Q: What is the target, and where does the binder sit?

A: It is a DksA/TraR C4-type zinc finger domain-containing protein from Catellatospora. A 63-residue, two-helix minibinder lies against a mostly helical site with hydrophobic patches among polar and charged residues.

Q: Here is the target: MNAEGETMTPETDAVDLTDLGRMLRQRHDDTAEQLRGLREQTGSVLAGESGSGDAADVGTLAVESSEQAALAAALAEQLARLRAAVARLDAGTFGVCERCGKQVPPVRLQVMPWVTHCVPCQSAAEKRR

And the starting binder: DKEEIIKIFKKIFKSLNKIQKILFKIIKKNKNKKSSNKYKLLAKVIKLQDKIEDILEKFIEEQ

Modelled complex:
């Protein structure tokens, strides 16, 4: 008789799903802290600069403020995706496409657990933008 | 082949996340005056993650 115990086990799949959940929460917490810290720095920079009228200083501060705003927007977008993924994990809908309700391919979730759409629905959403 | 490419993408995302964390720690630690290049670099790292996501999406779609 062949030893069927040599095939894959359910524990391997369960570990992957658990590992994805832990990674999602960790990235969510890290990204939230980064955004919070950046907003604190932005507030400190603006407060410290409010008394200056020098043209060269103003120009430098404007460039730094623009870069900080762009970074904050990128972090906020990243955080929103992570929050949605964590909320779906908590609700038991993790891995279900938001648009069509089909299972997001496991390979996609293994690499990018923050995605909320299957590949076809994601492509359609990007095209409509 | 396909499995190995997916493993490479997983490694890339882990590395980019690590770089993002390190850059942010440097920005916070310096508290500083000339942070514009570091903010720009960090924004580029996050944007690069988005581009790599697009590449992976196309690879999966072609399968």
């Amino acid at each position: 008789m062949n030893a069927e115990g040599e095939t894959m086990t359910p524990e391997t799949d369960a570990v992957d799903l658990t590992d994805l959940g832990r990674m999602l929460r960790q990235r969510h917490d890290d990204t939230a802290e980064q955004l919070r810290g950046l907003r604190e720095q932005t507030g400190s920079v603006l407060a410290g600069e409010s008394g200056s009228g020098d043209a060269a200083d103003v120009g430098t501060l404007a460039v730094e403020s623009s870069e900080q705003a762009a970074l904050a927007a990128a972090l906020a977008e990243q955080l929103a995706r992570l929050r949605a993924a964590v909320a779906r994990l908590d609700a038991g809908t993790f891995g279900v496409c938001e648009r069509c309700g089909k299972q997001v391919p496991p390979v996609r979730l293994q690499v990018m657990p923050w995605v909320t759409h299957c590949v076809p629905c994601q492509s359609a959403a990007e095209k409509r933008r | 082949d396909k499995e190995e490419i997916i493993k490479i993408f997983k490694k890339i995302f882990k590395s980019l996340n690590k770089i993002q964390k390190i850059l942010f720690k440097i920005i916070k630690k310096n508290k500083n005056k000339k942070s514009s290049n570091k903010y720009k670099l960090l924004a580029k790292v996050i944007k690069l993650q988005d581009k790599i996501e697009d590449i992976l999406e196309k690879f999966i779609e072609e399968q």

What are the answers based on?

A: Every structure and outcome is a computer prediction, with no laboratory measurement behind it. Each candidate is compared with the parent, the best design so far.

Q: My colleague thinks Tyr39→Lys binds more poorly than the parent. Does it?

A: No, predicted binding is comparable, so the parent stays. On the binder's second helix, tyrosine rests against target Leu38, Glu67, Gln68 and Leu71 and hydrogen-bonds to Gln41 and Gln68. Lysine keeps only Leu71, but a new salt bridge to Glu64 may compensate.

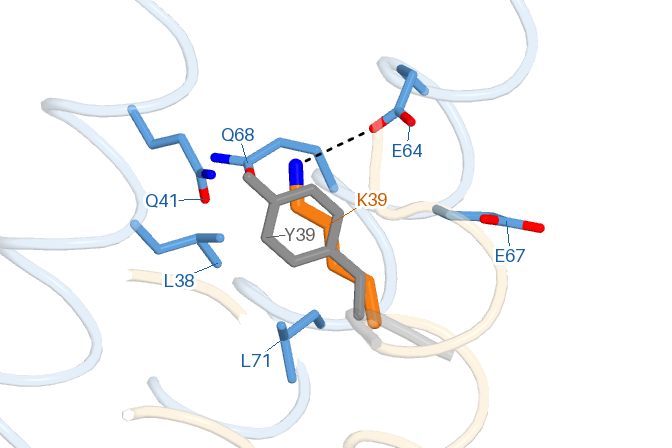
Tyr39→Lys, old side chain gray and new orange, with target Leu38, Gln41, Glu64, Glu67, Gln68 and Leu71 in blue. The close-ups each come from a single predicted structure, whose polar contacts are dashed; the description keeps to bonds found in a majority of the models.

Q: True or false: Glu61→Arg boosts affinity.

A: False; computed affinity stays level, and glutamate remains. Near the second helix's end, it only grazes target Ser123, and arginine finds no lasting partner.

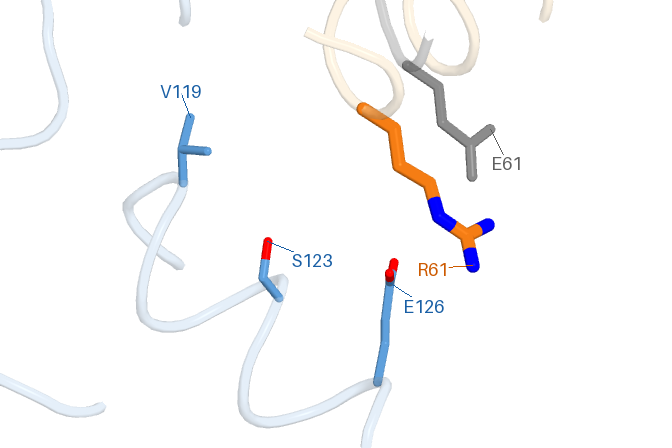
Glu61→Arg, with target Val119, Ser123 and Glu126.

Q: Pick the word for Phe24→Tyr: stronger or weaker?

A: Stronger, as modelled, and this becomes the parent. Both rings lie against target Gln34 from the first helix. Elsewhere, binder Ile46 gains contact with target Gln78, while binder Tyr39 loses its Gln41 hydrogen bond. The added hydroxyl may suit these polar surroundings, but the contacts offer no clear explanation.

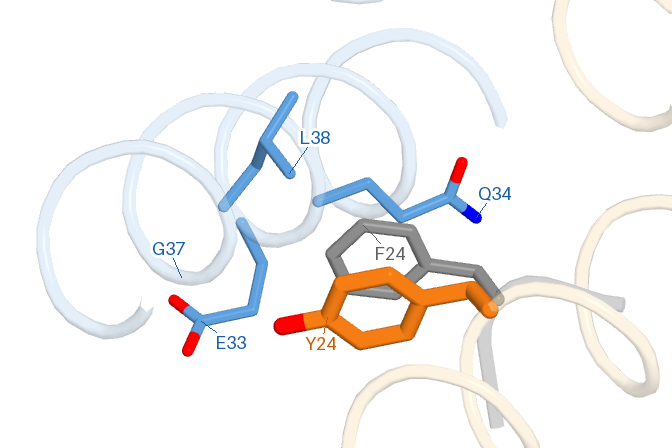
Phe24→Tyr, with target Glu33, Gln34, Gly37 and Leu38.

Q: Does Tyr24→Leu with Lys34→Asn cost any binding?

A: Yes, predicted binding drops, and neither is kept. In the parent, Tyr24 meets target Gln34, and the loop's Lys34 meets target Glu64. The candidate cannot be placed reliably, and either mutation could be responsible.

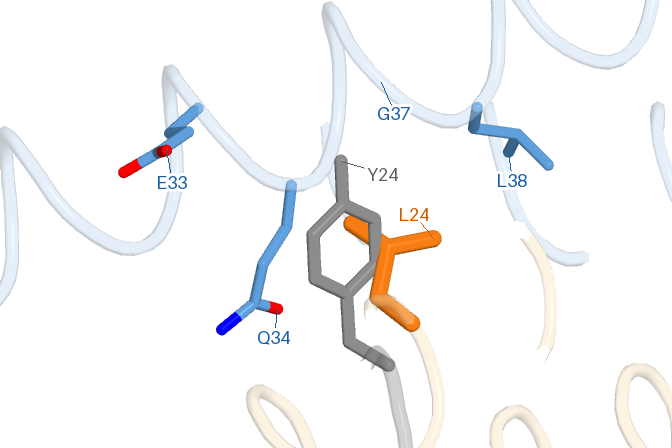
Tyr24→Leu, with target Glu33, Gln34, Gly37 and Leu38.

Q: Would Tyr39→Asn with Ile46→Thr strengthen the grip?

A: No, the modelled grip is far weaker, and both are dropped. The parent's Tyr39 covers target Leu38 and Leu71, while its Ile46 covers Ala74 and Leu75. Smaller polar residues probably suit this hydrophobic stretch poorly, though the candidate's placement is uncertain and the two effects cannot be separated.

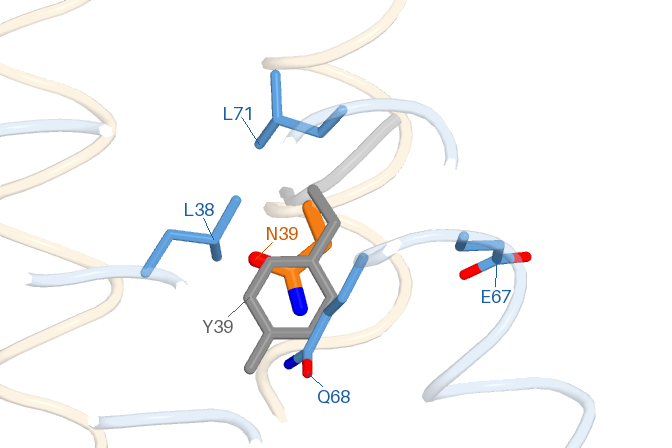
Tyr39→Asn, with target Leu38, Glu67, Gln68 and Leu71.

Q: Is Lys40→Arg a poorer binder, as my colleague suspects?

A: No, expected binding is similar, and lysine stays. Both side chains reach target Glu67 from the second helix. Arginine adds a salt bridge, perhaps worth little where water competes for the charges.

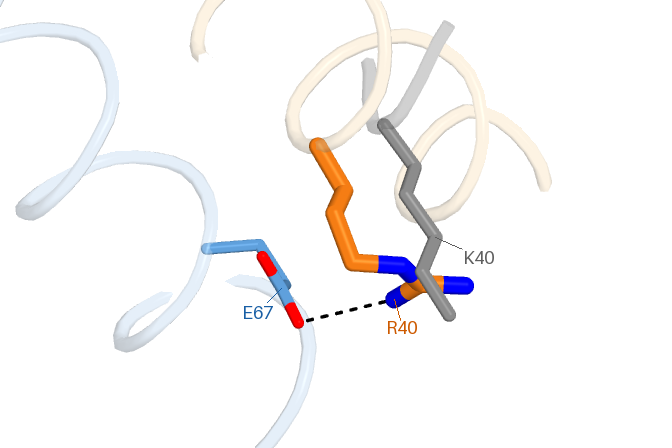
Lys40→Arg, with target Glu67.

Q: True or false: Tyr24→Gln raises affinity.

A: False; predicted affinity falls sharply, so tyrosine stays. Its ring lies against target Gln34, whereas glutamine yields no dependable bound arrangement. Polarity alone apparently cannot replace a broad aromatic face.

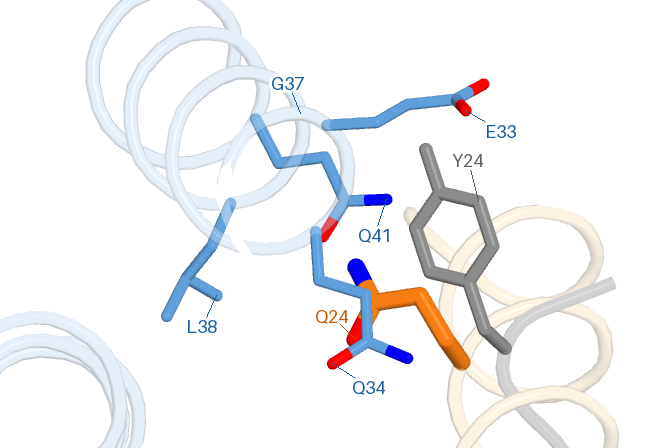
Tyr24→Gln, with target Glu33, Gln34, Leu38 and Gln41.

Q: Tyr24→Phe with Ile60→Lys: stronger or weaker?

A: Far weaker in the prediction, and the parent stands. No trustworthy complex emerges. Ile60, late in the binder's second helix, touches target Arg108, which could repel a lysine. Phe24 gives up the earlier gain but was tolerated in the starting design, so Lys60 plausibly adds harm, although it is not tested alone.

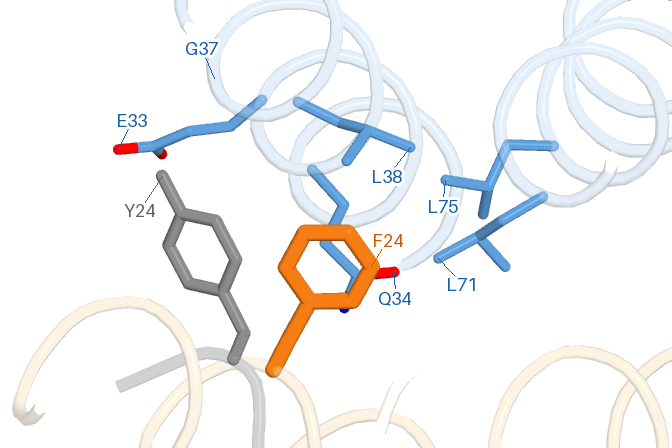
Tyr24→Phe, with target Glu33, Gln34, Leu38, Leu71 and Leu75.

Q: Does Glu61→Gln cost anything?

A: No, computed binding holds, and the parent is unchanged. Glutamate just brushes target Val119; glutamine settles against it and hydrogen-bonds to Ser123, without evident benefit.

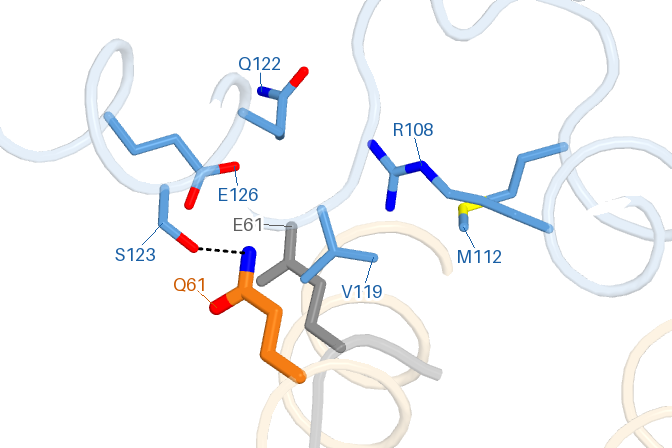
Glu61→Gln, with target Val119, Gln122, Ser123 and Glu126.

Q: Would Ile60→Phe tighten the grip?

A: Yes, predicted binding strengthens, making this the parent. Isoleucine touches only target Arg108, while phenylalanine also reaches Val111, Met112 and Val119. The larger ring probably fills this hydrophobic patch better, even though binder Glu61 now sits near the similarly charged target Glu126.

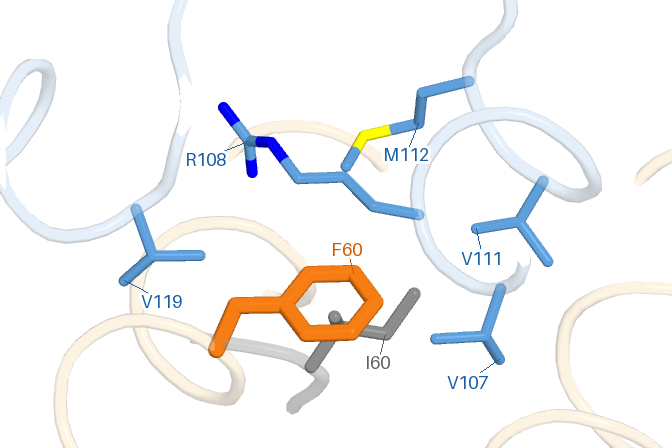
Ile60→Phe, with target Arg108, Val111, Met112 and Val119.

Q: My colleague expects Lys10→Ile to weaken binding. Is that so?

A: No, modelled binding is comparable, and lysine is retained. This first-helix position trades target Val111 for Val107, which binder Ile6 stops touching. Packing seems merely redistributed.

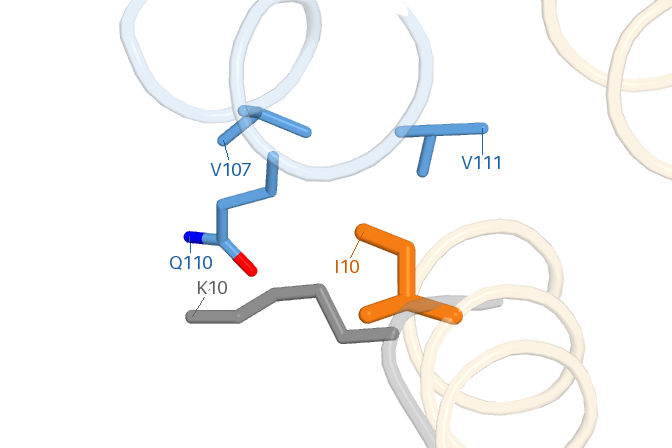
Lys10→Ile, with target Val107, Gln110 and Val111.

Q: True or false: Lys33→Leu improves affinity.

A: False; expected affinity stays level, so it is not adopted. This loop lysine only skims target Glu64, and leucine makes no persistent contact, apparently leaving it nothing to bury against.

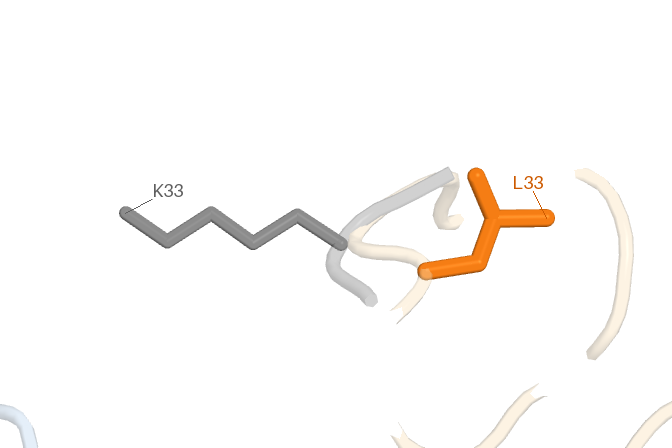
Lys33→Leu, with the old binder overlaid on the new pose and no target residue near enough to draw.

Q: Which word fits Asp1→Ser with Leu56→Ala: stronger or weaker?

A: Stronger, by prediction, and both carry forward. Neither residue at the binder's first position steadily engages the target. On the second helix, Leu56 touches target Val111 and Met112; alanine keeps only Met112. Meanwhile, binder Phe9 gains contact with Val111, and binder Phe13 with target Met112 and Trp114. A smaller neighbour may let those rings settle closer, but neither mutation can be credited alone.

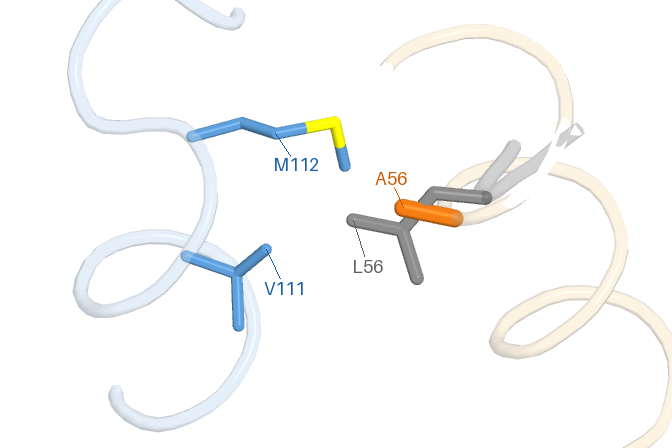
Leu56→Ala, with target Val111 and Met112.

Q: Is there a binding cost to Tyr39→Ile?

A: No, predicted binding holds, and tyrosine remains. Isoleucine loses the hydrogen bonds and target Leu38 but still meets Glu67, Gln68 and Leu71. Together with the lysine candidate, this suggests that covering Leu71 matters more than those bonds.

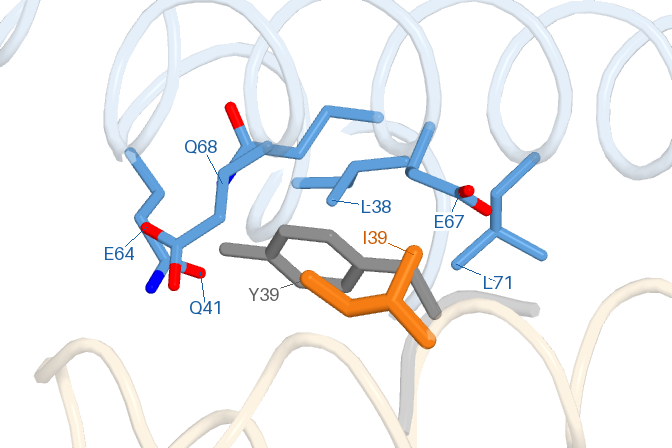
Tyr39→Ile, with target Leu38, Gln41, Glu67, Gln68 and Leu71.

Q: Would Glu57→Asn strengthen the binder's hold?

A: Yes, the computed hold is stronger, and this becomes the parent. On the second helix, glutamate forms a salt bridge with target Arg108. Asparagine instead hydrogen-bonds to both Arg108 and Glu126, keeping contact with Gln122. A neutral amide can donate and accept hydrogen bonds, which probably suits a spot between opposite charges.

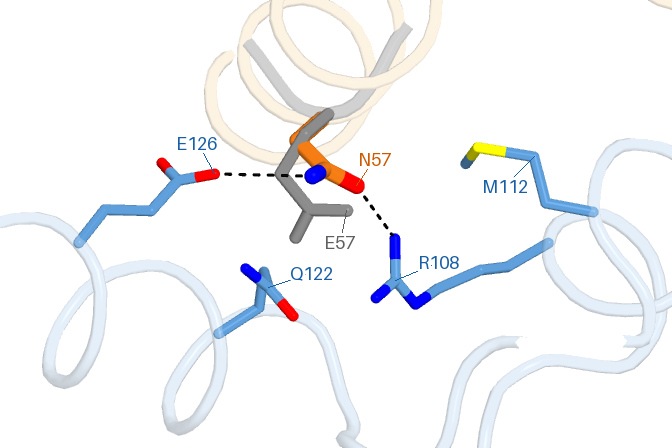
Glu57→Asn, with target Arg108, Met112, Gln122 and Glu126.

Q: Does Asn17→Ala bind more poorly, as my colleague believes?

A: No, predicted binding is about equal, and asparagine stays. It leans on target Arg27 from the first helix, while alanine scarcely reaches, so that contact seems dispensable.

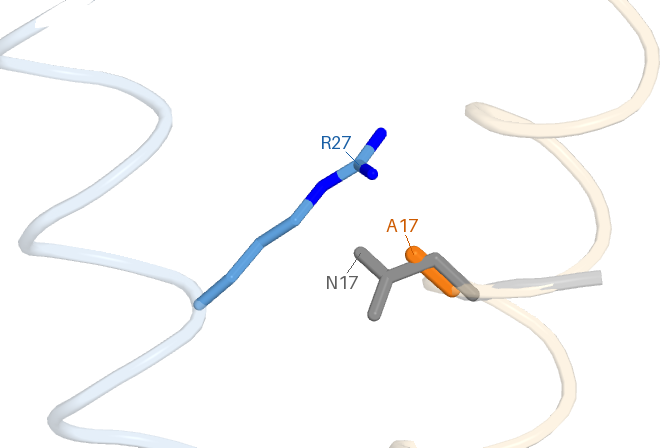
Asn17→Ala, with target Arg27.

Q: Which design is best overall?

A: The one combining Asp1→Ser, Phe24→Tyr, Leu56→Ala, Glu57→Asn and Ile60→Phe. It is predicted to bind far better than the start, with a confidently modelled interface.

Its sequence is: SKEEIIKIFKKIFKSLNKIQKILYKIIKKNKNKKSSNKYKLLAKVIKLQDKIEDIANKFFEEQ

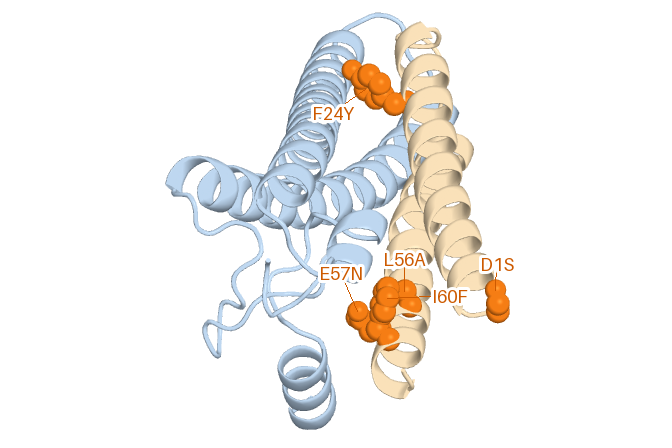
The final complex, target pale blue and binder pale orange, with side chains that differ from the start as orange spheres.

Q: What does this target want from a binder?

A: The predictions favor an aromatic ring at binder position 24, preferably tyrosine, which in the final complex lies against target Gln34 and hydrogen-bonds to Glu33. They favor hydrophobic cover for target Val111 and Met112 from binder Phe13 and Phe60, and a neutral amide at 57, between target Arg108 and Glu126. A small residue at 56 also fits, though its benefit is seen only alongside Ser1.

Binder positions 39 and 46 cover target Leu71 and Leu75, with tyrosine, isoleucine or lysine all serving at 39. Binder Asp50 and Glu53 form salt bridges with target Arg81, but their importance is untested. The mutations at 10, 17, 33, 40 and 61 make little predicted difference.

The predictions argue against glutamine at 24. Less certainly, because these mutations come in pairs, they also disfavor leucine at 24, lysine at 60, and small polar residues at 39 and 46 together.